# Side-chain substitutions in a nanobody against an Acinetobacter protein

The target is an AMP-binding enzyme C-terminal domain-containing protein from Acinetobacter Taxon 24D.

Target sequence: MYPNEIEAILAEHPDVIEAAVIGIPDEHTEESLKAFITSSNPNLSSDHMIKHCKENLTAYKVPKFIEILNGLPKSTVGKILQTELRQRE

Starting nanobody, numbered sequentially along the chain: QVQLVESGGGLVQAGGSLRLSCVVSGSISRRNVVGWYRQAPGKQRELVAAITSRGITFYVDSVKGRFTISKDNAKKTVYLQMNSLKPEDTADYFCNLKEIGSGFSYVWGQGTQVTVSS

Modelled complex:
């Protein structure tokens, strides 16, 4: 439920090309949310994208971390591979 | 299916104004972003301004206070009002539609030339 909504809000930013949201283990609580995006603007920052999320999502849906990548891992048919994103953690 | 047609470009003196129009035809998703981009000769295409289906706007710093993006849902048209034009604004201007649904899709228009003389 949350990943699709968060991905849509991220994608509303015009510089965001692709977005994927995963849950990651958290030391003290349940899963935290981490987002991965690709951008058409090399000057786009994670802090800017967190601010964008805070302005458009309720606080508990805001990803704890946002990482900007040159590309998201994909299968041969173009599907984003969440298992490879999780391996980056 | 979805097509974008830009108009309103032309030759204008520095300090002048132009209004660009992007007419969207076809059926589009409820959640979308329409952006105006520009490309000067020998340069990469860059964002100028964007407006979401929810009415949230974005501008690059170089155009803030001079350009205004707006939309008319009844006419399926997105406008870029360009005031206080500078020679540095000379470029091909392109409209882009990003549809956000189960996946992302992008459609580009053909472009309209804006030339600002000094």
């Amino acid at each position: 439920m949350y990943p699709n909504e968060i991905e849509a809000i991220l994608a509303e930013h015009p510089d965001v090309i692709e977005a994927a949201v995963i849950g990651i283990p958290d030391e003290h609580t349940e899963e935290s949310l981490k987002a991965f995006i690709t951008s058409s603007n090399p000057n786009l920052s994670s802090d800017h994208m967190i601010k964008h999320c805070k302005e458009n999502l309720t606080a508990y849906k805001v990803p704890k971390f946002i990482e900007i990548l040159n590309g998201l891992p994909k299968s041969t048919v173009g599907k984003i591979l969440q298992t490879e994103l999780r391996q980056r953690e | 299916q979805v097509q974008l047609v830009e108009s309103g470009g032309g030759l204008v003196q520095a300090g002048g104004s132009l209004r660009l129009s992007c007419v969207v035809s076809g059926s589009i998703s409820r959640r979308n972003v329409v952006g105006w981009y520009r490309q000067a000769p020998g340069k990469q295409r860059e964002l100028v301004a964007a407006i979401t289906s929810r009415g949230i706007t974005f501008y690059v710093d170089s155009v803030k206070g001079r350009f205004t993006i707006s939309k008319d849902n009844a006419k399926k048209t997105v406008y870029l009002q360009m005031n206080s034009l500078k020679p540095e604004d000379t470029a091909d201007y392109f409209c882009n539609l990003k549809e956000i649904g189960s996946g992302f899709s992008y459609v580009w228009g053909q472009g309209t030339q804006v030339t600002v003389s000094s």

All structures and effects here come from a prediction model rather than measurement, and real binding may differ.

## Design 1: R54->D

Carrying R54->D, the nanobody was predicted to bind far worse than the baseline, the starting sequence. In CDR2, R54 had formed a salt bridge with the target's helical E12 and a hydrogen bond to its N56. The variant had no reliable pose, plausibly because aspartate is shorter and brings a negative charge toward a glutamate.

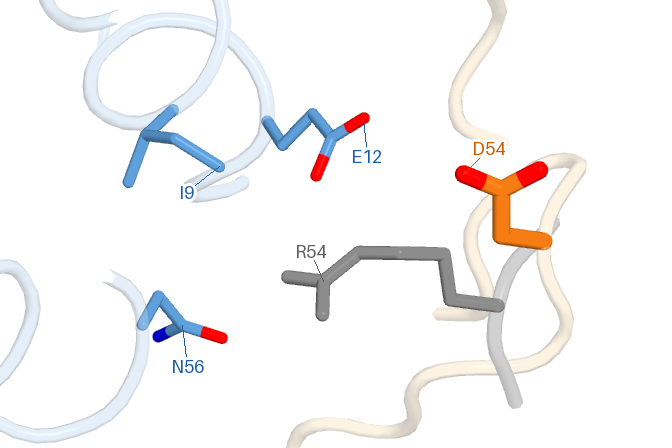
R54->D near target I9, E12 and N56, with the old side chain gray, the new one orange and the target's residues blue. Dashes in these pictures mark polar contacts in a single prediction; the discussion ignores those that don't recur across predictions.

## Design 2: I100->L

Once I100->L was introduced in CDR3, the nanobody became a weaker binder in the model. Isoleucine had rested against A8, A11 and E12 on the target's helix, and leucine kept only A11 and E12. The two are equal in size but branch at different carbons, so this patch seems sensitive to shape.

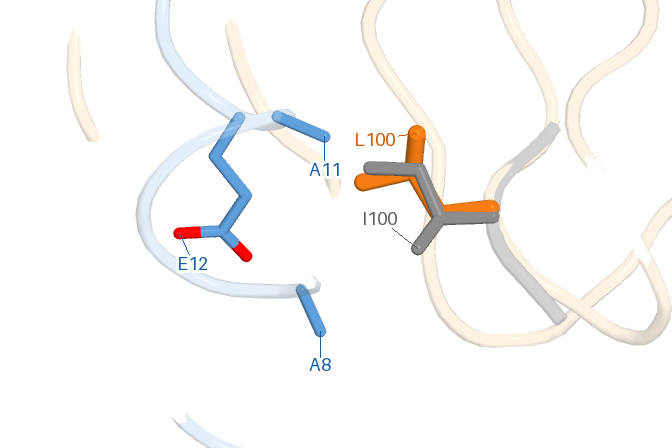
I100->L beside target A8, A11 and E12.

## Design 3: F58->L

With F58->L in CDR2, predicted binding dropped sharply. The phenylalanine had lain against target H13, P14 and H52, and without it the model could not place the nanobody with confidence. Histidine and proline rings pair well with a flat aromatic face, which leucine lacks.

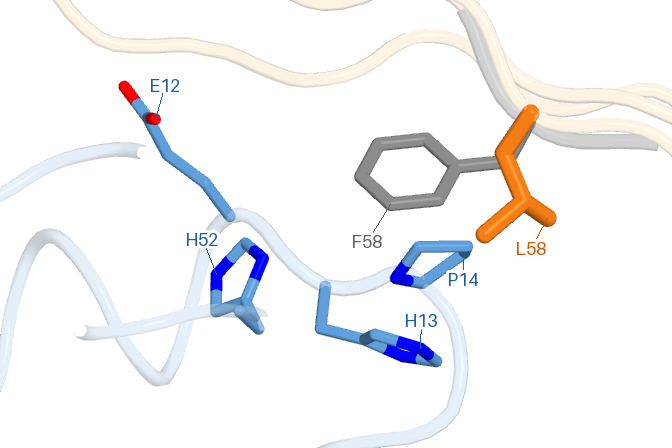
F58->L laid onto the baseline pose, near target H13, P14 and H52.

## Design 4: K98->R and I100->L

Carrying K98->R and I100->L, the nanobody was expected to bind far worse than the baseline. K98 in CDR3 had hydrogen-bonded to the target backbone at A11, H13 and V16. L100 alone had still allowed a pose, but adding R98 left no dependable one. Lysine's compact tip may fit among backbone carbonyls where arginine's broad, flat end cannot.

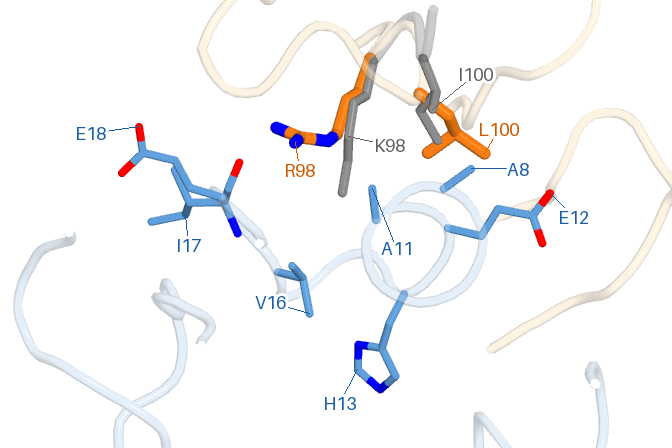
K98->R and I100->L laid onto the baseline pose, near target A8, A11, E12, H13 and V16.

## Design 5: R31->I and Y106->F

Once R31->I and Y106->F were introduced, the nanobody became a much weaker predicted binder. R31 in CDR1 had leaned on target A8 and E12 and formed a salt bridge with the latter, while Y106 in CDR3 had hydrogen-bonded to the target's I17 backbone. Both substitutions removed polar groups, and with no trustworthy pose their effects could not be separated.

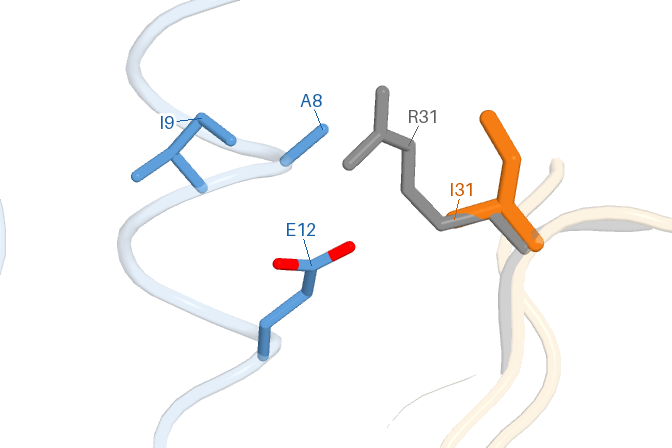
R31->I laid onto the baseline pose, near target A8, I9 and E12.

## Design 6: F104->Y and Y106->F

With F104->Y and Y106->F in CDR3, binding rose, per the model. F104 had touched target A11, I17 and E18. Tyrosine kept A11 and E18 and added a hydrogen bond to the backbone of A19, on the target's strand. Meanwhile, F106 traded the hydrogen bond to I17 for nonpolar contact with that residue.

Either change could account for the gain, and both entered the baseline. Since F106 was tolerated here, R31->I looked the likelier problem in design 5.

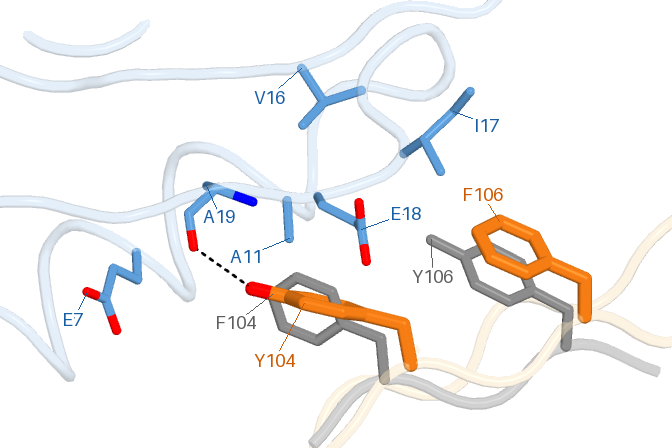
F104->Y and Y106->F beside target A11, I17, E18 and A19.

## Design 7: I100->Y

Carrying I100->Y, the nanobody bound far worse than the new baseline in the prediction. Isoleucine's fit against target A8, A11 and E12 gave way to an uncertain pose. If even leucine suited this patch less well, a long, rigid ring was probably much harder to accommodate.

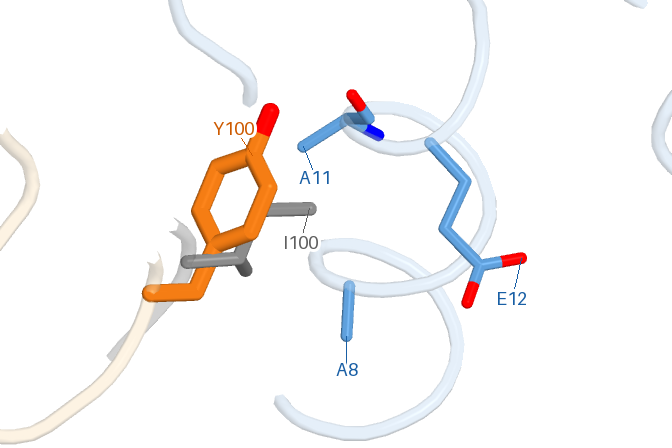
I100->Y laid onto the baseline pose, near target A8, A11 and E12.

## Design 8: R54->Y and Y104->V

Once R54->Y and Y104->V were introduced, the nanobody became a far weaker binder in the model, with no convincing pose. Tyrosine cannot replace R54's salt bridge to target E12, and valine has no hydroxyl to bond with the target's A19 backbone. The charge loss echoed design 1, though both substitutions may have contributed.

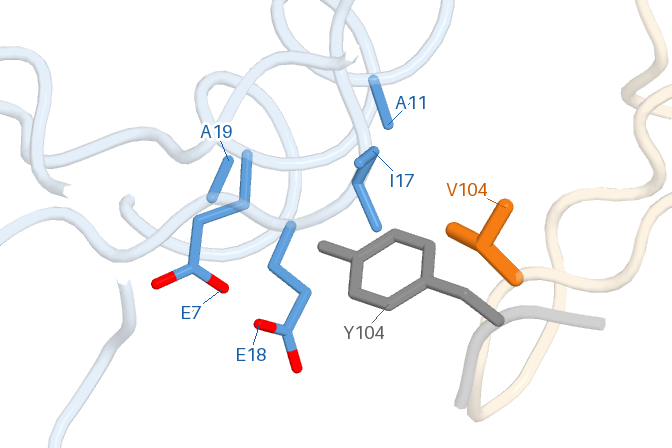
Y104->V near target A11, I17, E18 and A19.

## Design 9: A50->L and I100->H

With A50->L and I100->H, computed binding fell steeply, and no pose was credible. The small A50 in CDR2 had sat against target P14, where leucine might be crowded. Histidine put a polar ring where I100 had met the target's A8, A11 and E12. Either could have disrupted the fit.

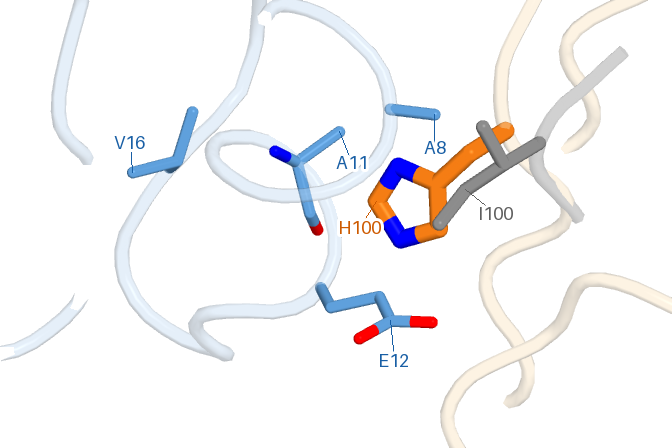
I100->H laid onto the baseline pose, near target A8, A11 and E12.

## Design 10: T52->V

Carrying T52->V in CDR2, the nanobody was predicted to bind better than the baseline. Both threonine and valine lay against target E12, and the nanobody's R54 now nestled against that glutamate in addition to forming its salt bridge. Valine keeps threonine's shape but replaces the hydroxyl with a methyl, which may better suit the nonpolar stem of E12. V52 was carried forward.

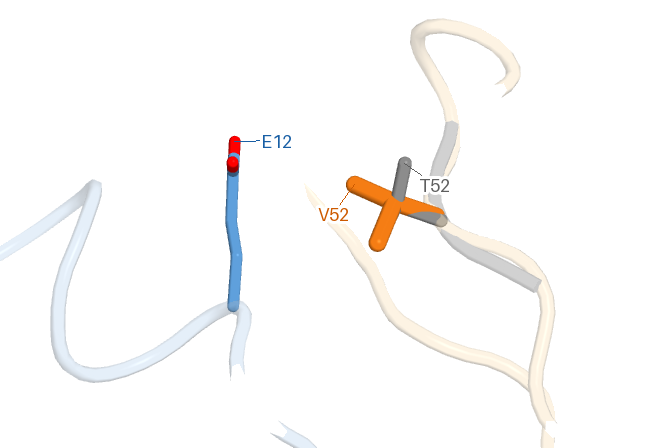
T52->V beside target E12.

## Design 11: I56->L and Y104->I

Once I56->L and Y104->I were introduced, the nanobody became a tighter predicted binder. In CDR2, I56 had only grazed the target's N56, and leucine brushed both N56 and H52. I104 kept contact with target A11 and E18 but gave up the hydrogen bond to A19, so that bond was apparently dispensable. The contacts do not explain the gain or assign it to either substitution. Both joined the baseline.

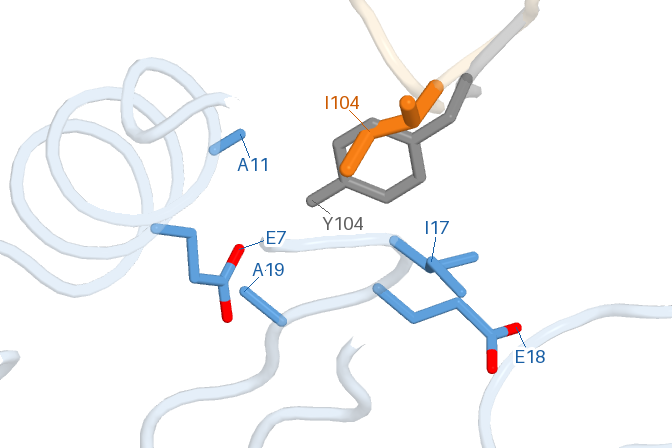
Y104->I beside target A11, I17, E18 and A19.

## Design 12: V33->I

With V33->I in CDR1, binding dropped, according to the model. Both side chains rested against target E12, so the contacts offer no clear explanation. One possibility is that the extra carbon crowded a glutamate already surrounded by the nanobody's R31, V52, R54 and I100.

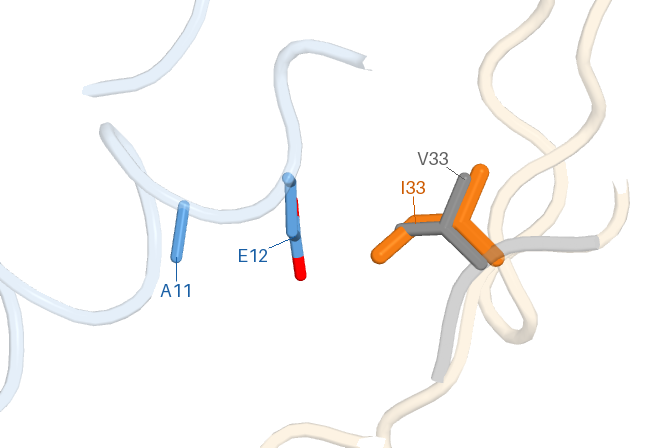
V33->I beside target A11 and E12.

## Design 13: A50->D and I104->W

Carrying A50->D and I104->W, the nanobody was expected to bind far worse than the baseline, and its placement became unreliable. Aspartate brought a charge to the nonpolar contact with target P14. Tryptophan was larger than any residue that had fitted against target A11 and E18. Both are plausible liabilities, but neither was tested alone.

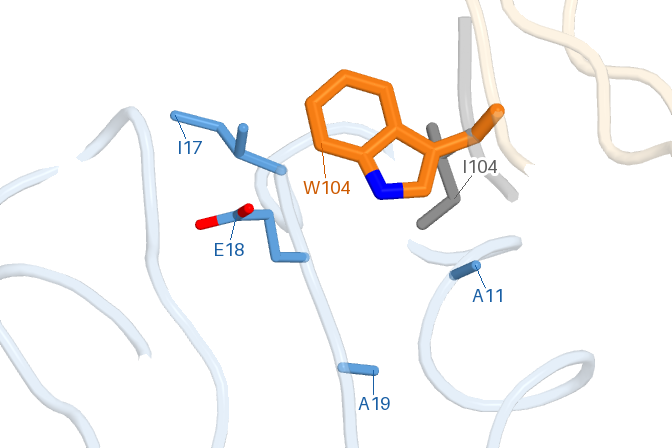
I104->W laid onto the baseline pose, near target A11, I17, E18 and A19.

## Design 14: R31->A and I104->K

Once R31->A and I104->K were introduced, the nanobody became a weaker binder in the prediction. Neither new residue kept steady contact with the target. Alanine lost arginine's hold on A8 and E12, and lysine left A11 and E18, forming no lasting salt bridge despite E18's opposite charge. The nanobody's F106 also lost contact with target I17, suggesting that the disturbance spread along CDR3.

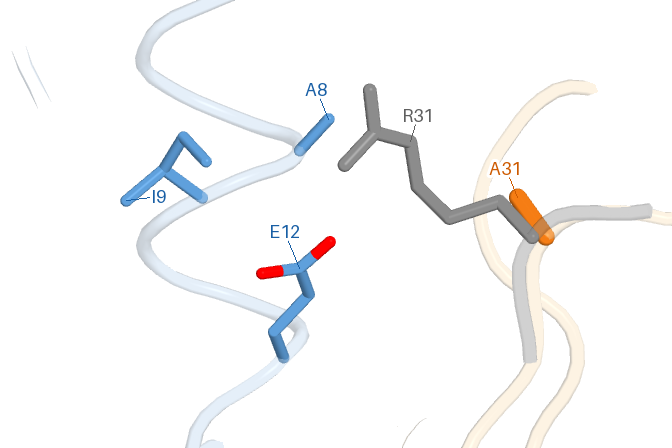
R31->A near target A8, I9 and E12.

## Design 15: V33->I and I104->V

With V33->I and I104->V, modelled binding fell a long way. I33 still met target E12, but V104 lost E18 and only skimmed A11 and I17. The drop was larger than with V33->I alone, which suggests that valine at 104 was too short to cover this patch.

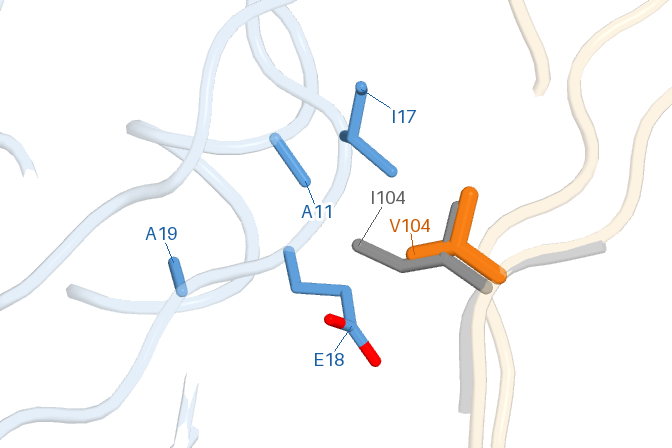
I104->V beside target A11, I17, E18 and A19.

## Design 16: R31->N and I104->V

Carrying R31->N and I104->V, the nanobody was predicted to bind worse than the baseline. The shorter, neutral N31 lost the salt bridge and made only glancing contact with target A8 and E12. V104 again scarcely reached target A11 and I17. Both positions loosened, so the cost may have been shared.

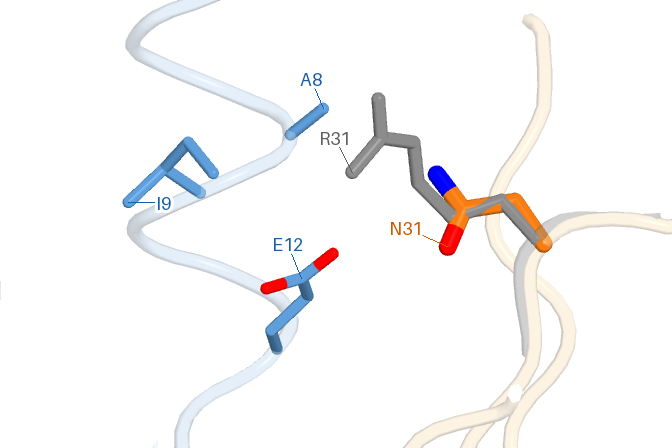
R31->N near target A8, I9 and E12.

## Design 17: V52->H and K98->N

Once V52->H and K98->N were introduced, the nanobody became a much weaker binder in the model, which settled on no clear pose. Histidine added bulk where V52 had met target E12. Asparagine lacks the length and charge with which K98 had engaged the target backbone at A11, H13 and V16. That fits the sensitivity seen in design 4, though the histidine may also have mattered.

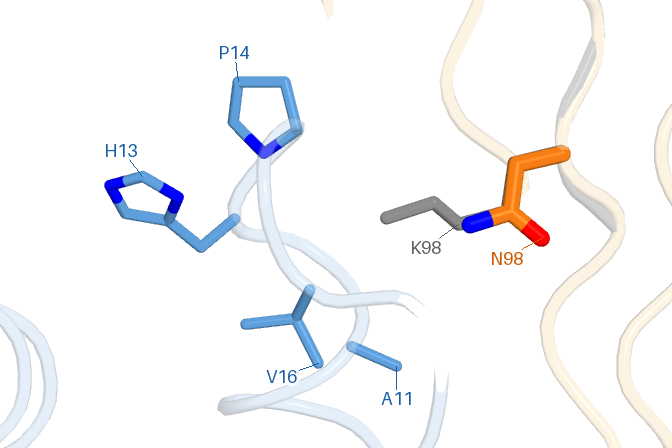
K98->N laid onto the baseline pose, near target A11, H13, P14 and V16.

## Design 18: V33->S

With V33->S, predicted binding dropped. Serine made only faint contact with target E12, and the nanobody's R31 no longer lay closely against that glutamate. Since the larger isoleucine had also fared worse, valine seems to offer the best-matched nonpolar bulk of those tried.

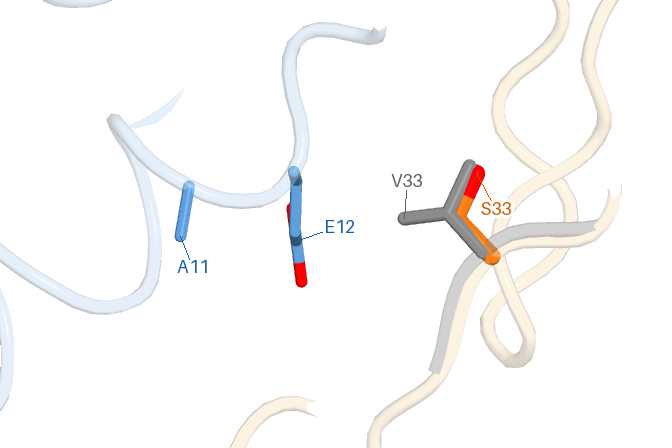
V33->S beside target A11 and E12.

## The final design and what the target favors

Design 11 was the best overall, carrying T52->V, I56->L, F104->I and Y106->F relative to the start. It had a confidently modelled interface and was predicted to bind far better than the starting nanobody.

Final sequence: QVQLVESGGGLVQAGGSLRLSCVVSGSISRRNVVGWYRQAPGKQRELVAAIVSRGLTFYVDSVKGRFTISKDNAKKTVYLQMNSLKPEDTADYFCNLKEIGSGISFVWGQGTQVTVSS

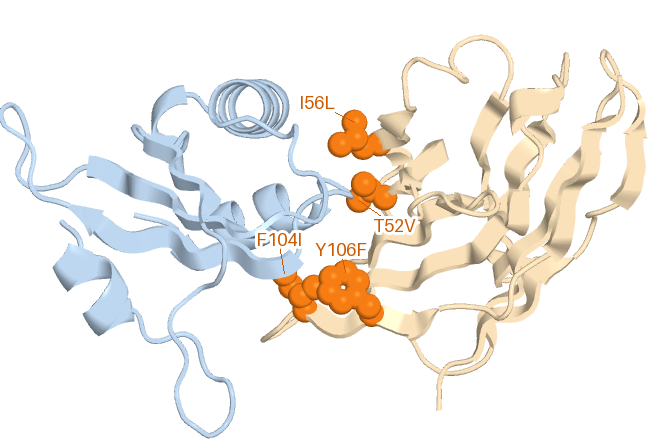
The whole final complex, with the target pale blue, the nanobody pale orange and the side chains that differ from the start as orange spheres.

The predictions favor a binder built around the target's E12, with R31 and R54 supplying positive charge and V33, V52 and I100 providing a close nonpolar surround. Every design that replaced either arginine fared worse. Isoleucine at 100, which also covered target A8 and A11, was preferred to leucine or a ring.

Along the target's H13 to V16 loop, the model favors lysine at 98 for backbone hydrogen bonds and an aromatic F58 against target H13, P14 and H52. The nanobody's framework L47 and small A50 completed the contact with P14, although A50 was only ever changed alongside another residue.

Toward the target's strand, the predictions favor a substantial, uncharged side chain at 104, such as isoleucine or tyrosine, against A11 and E18, with F106 against I17. Valine appeared too short at 104, and lysine and tryptophan occurred there only in designs predicted to be weaker. Above all, the model disfavors negative charge at 54, extra bulk beside the target's helix, and replacing K98 or F58 even with a chemically similar residue.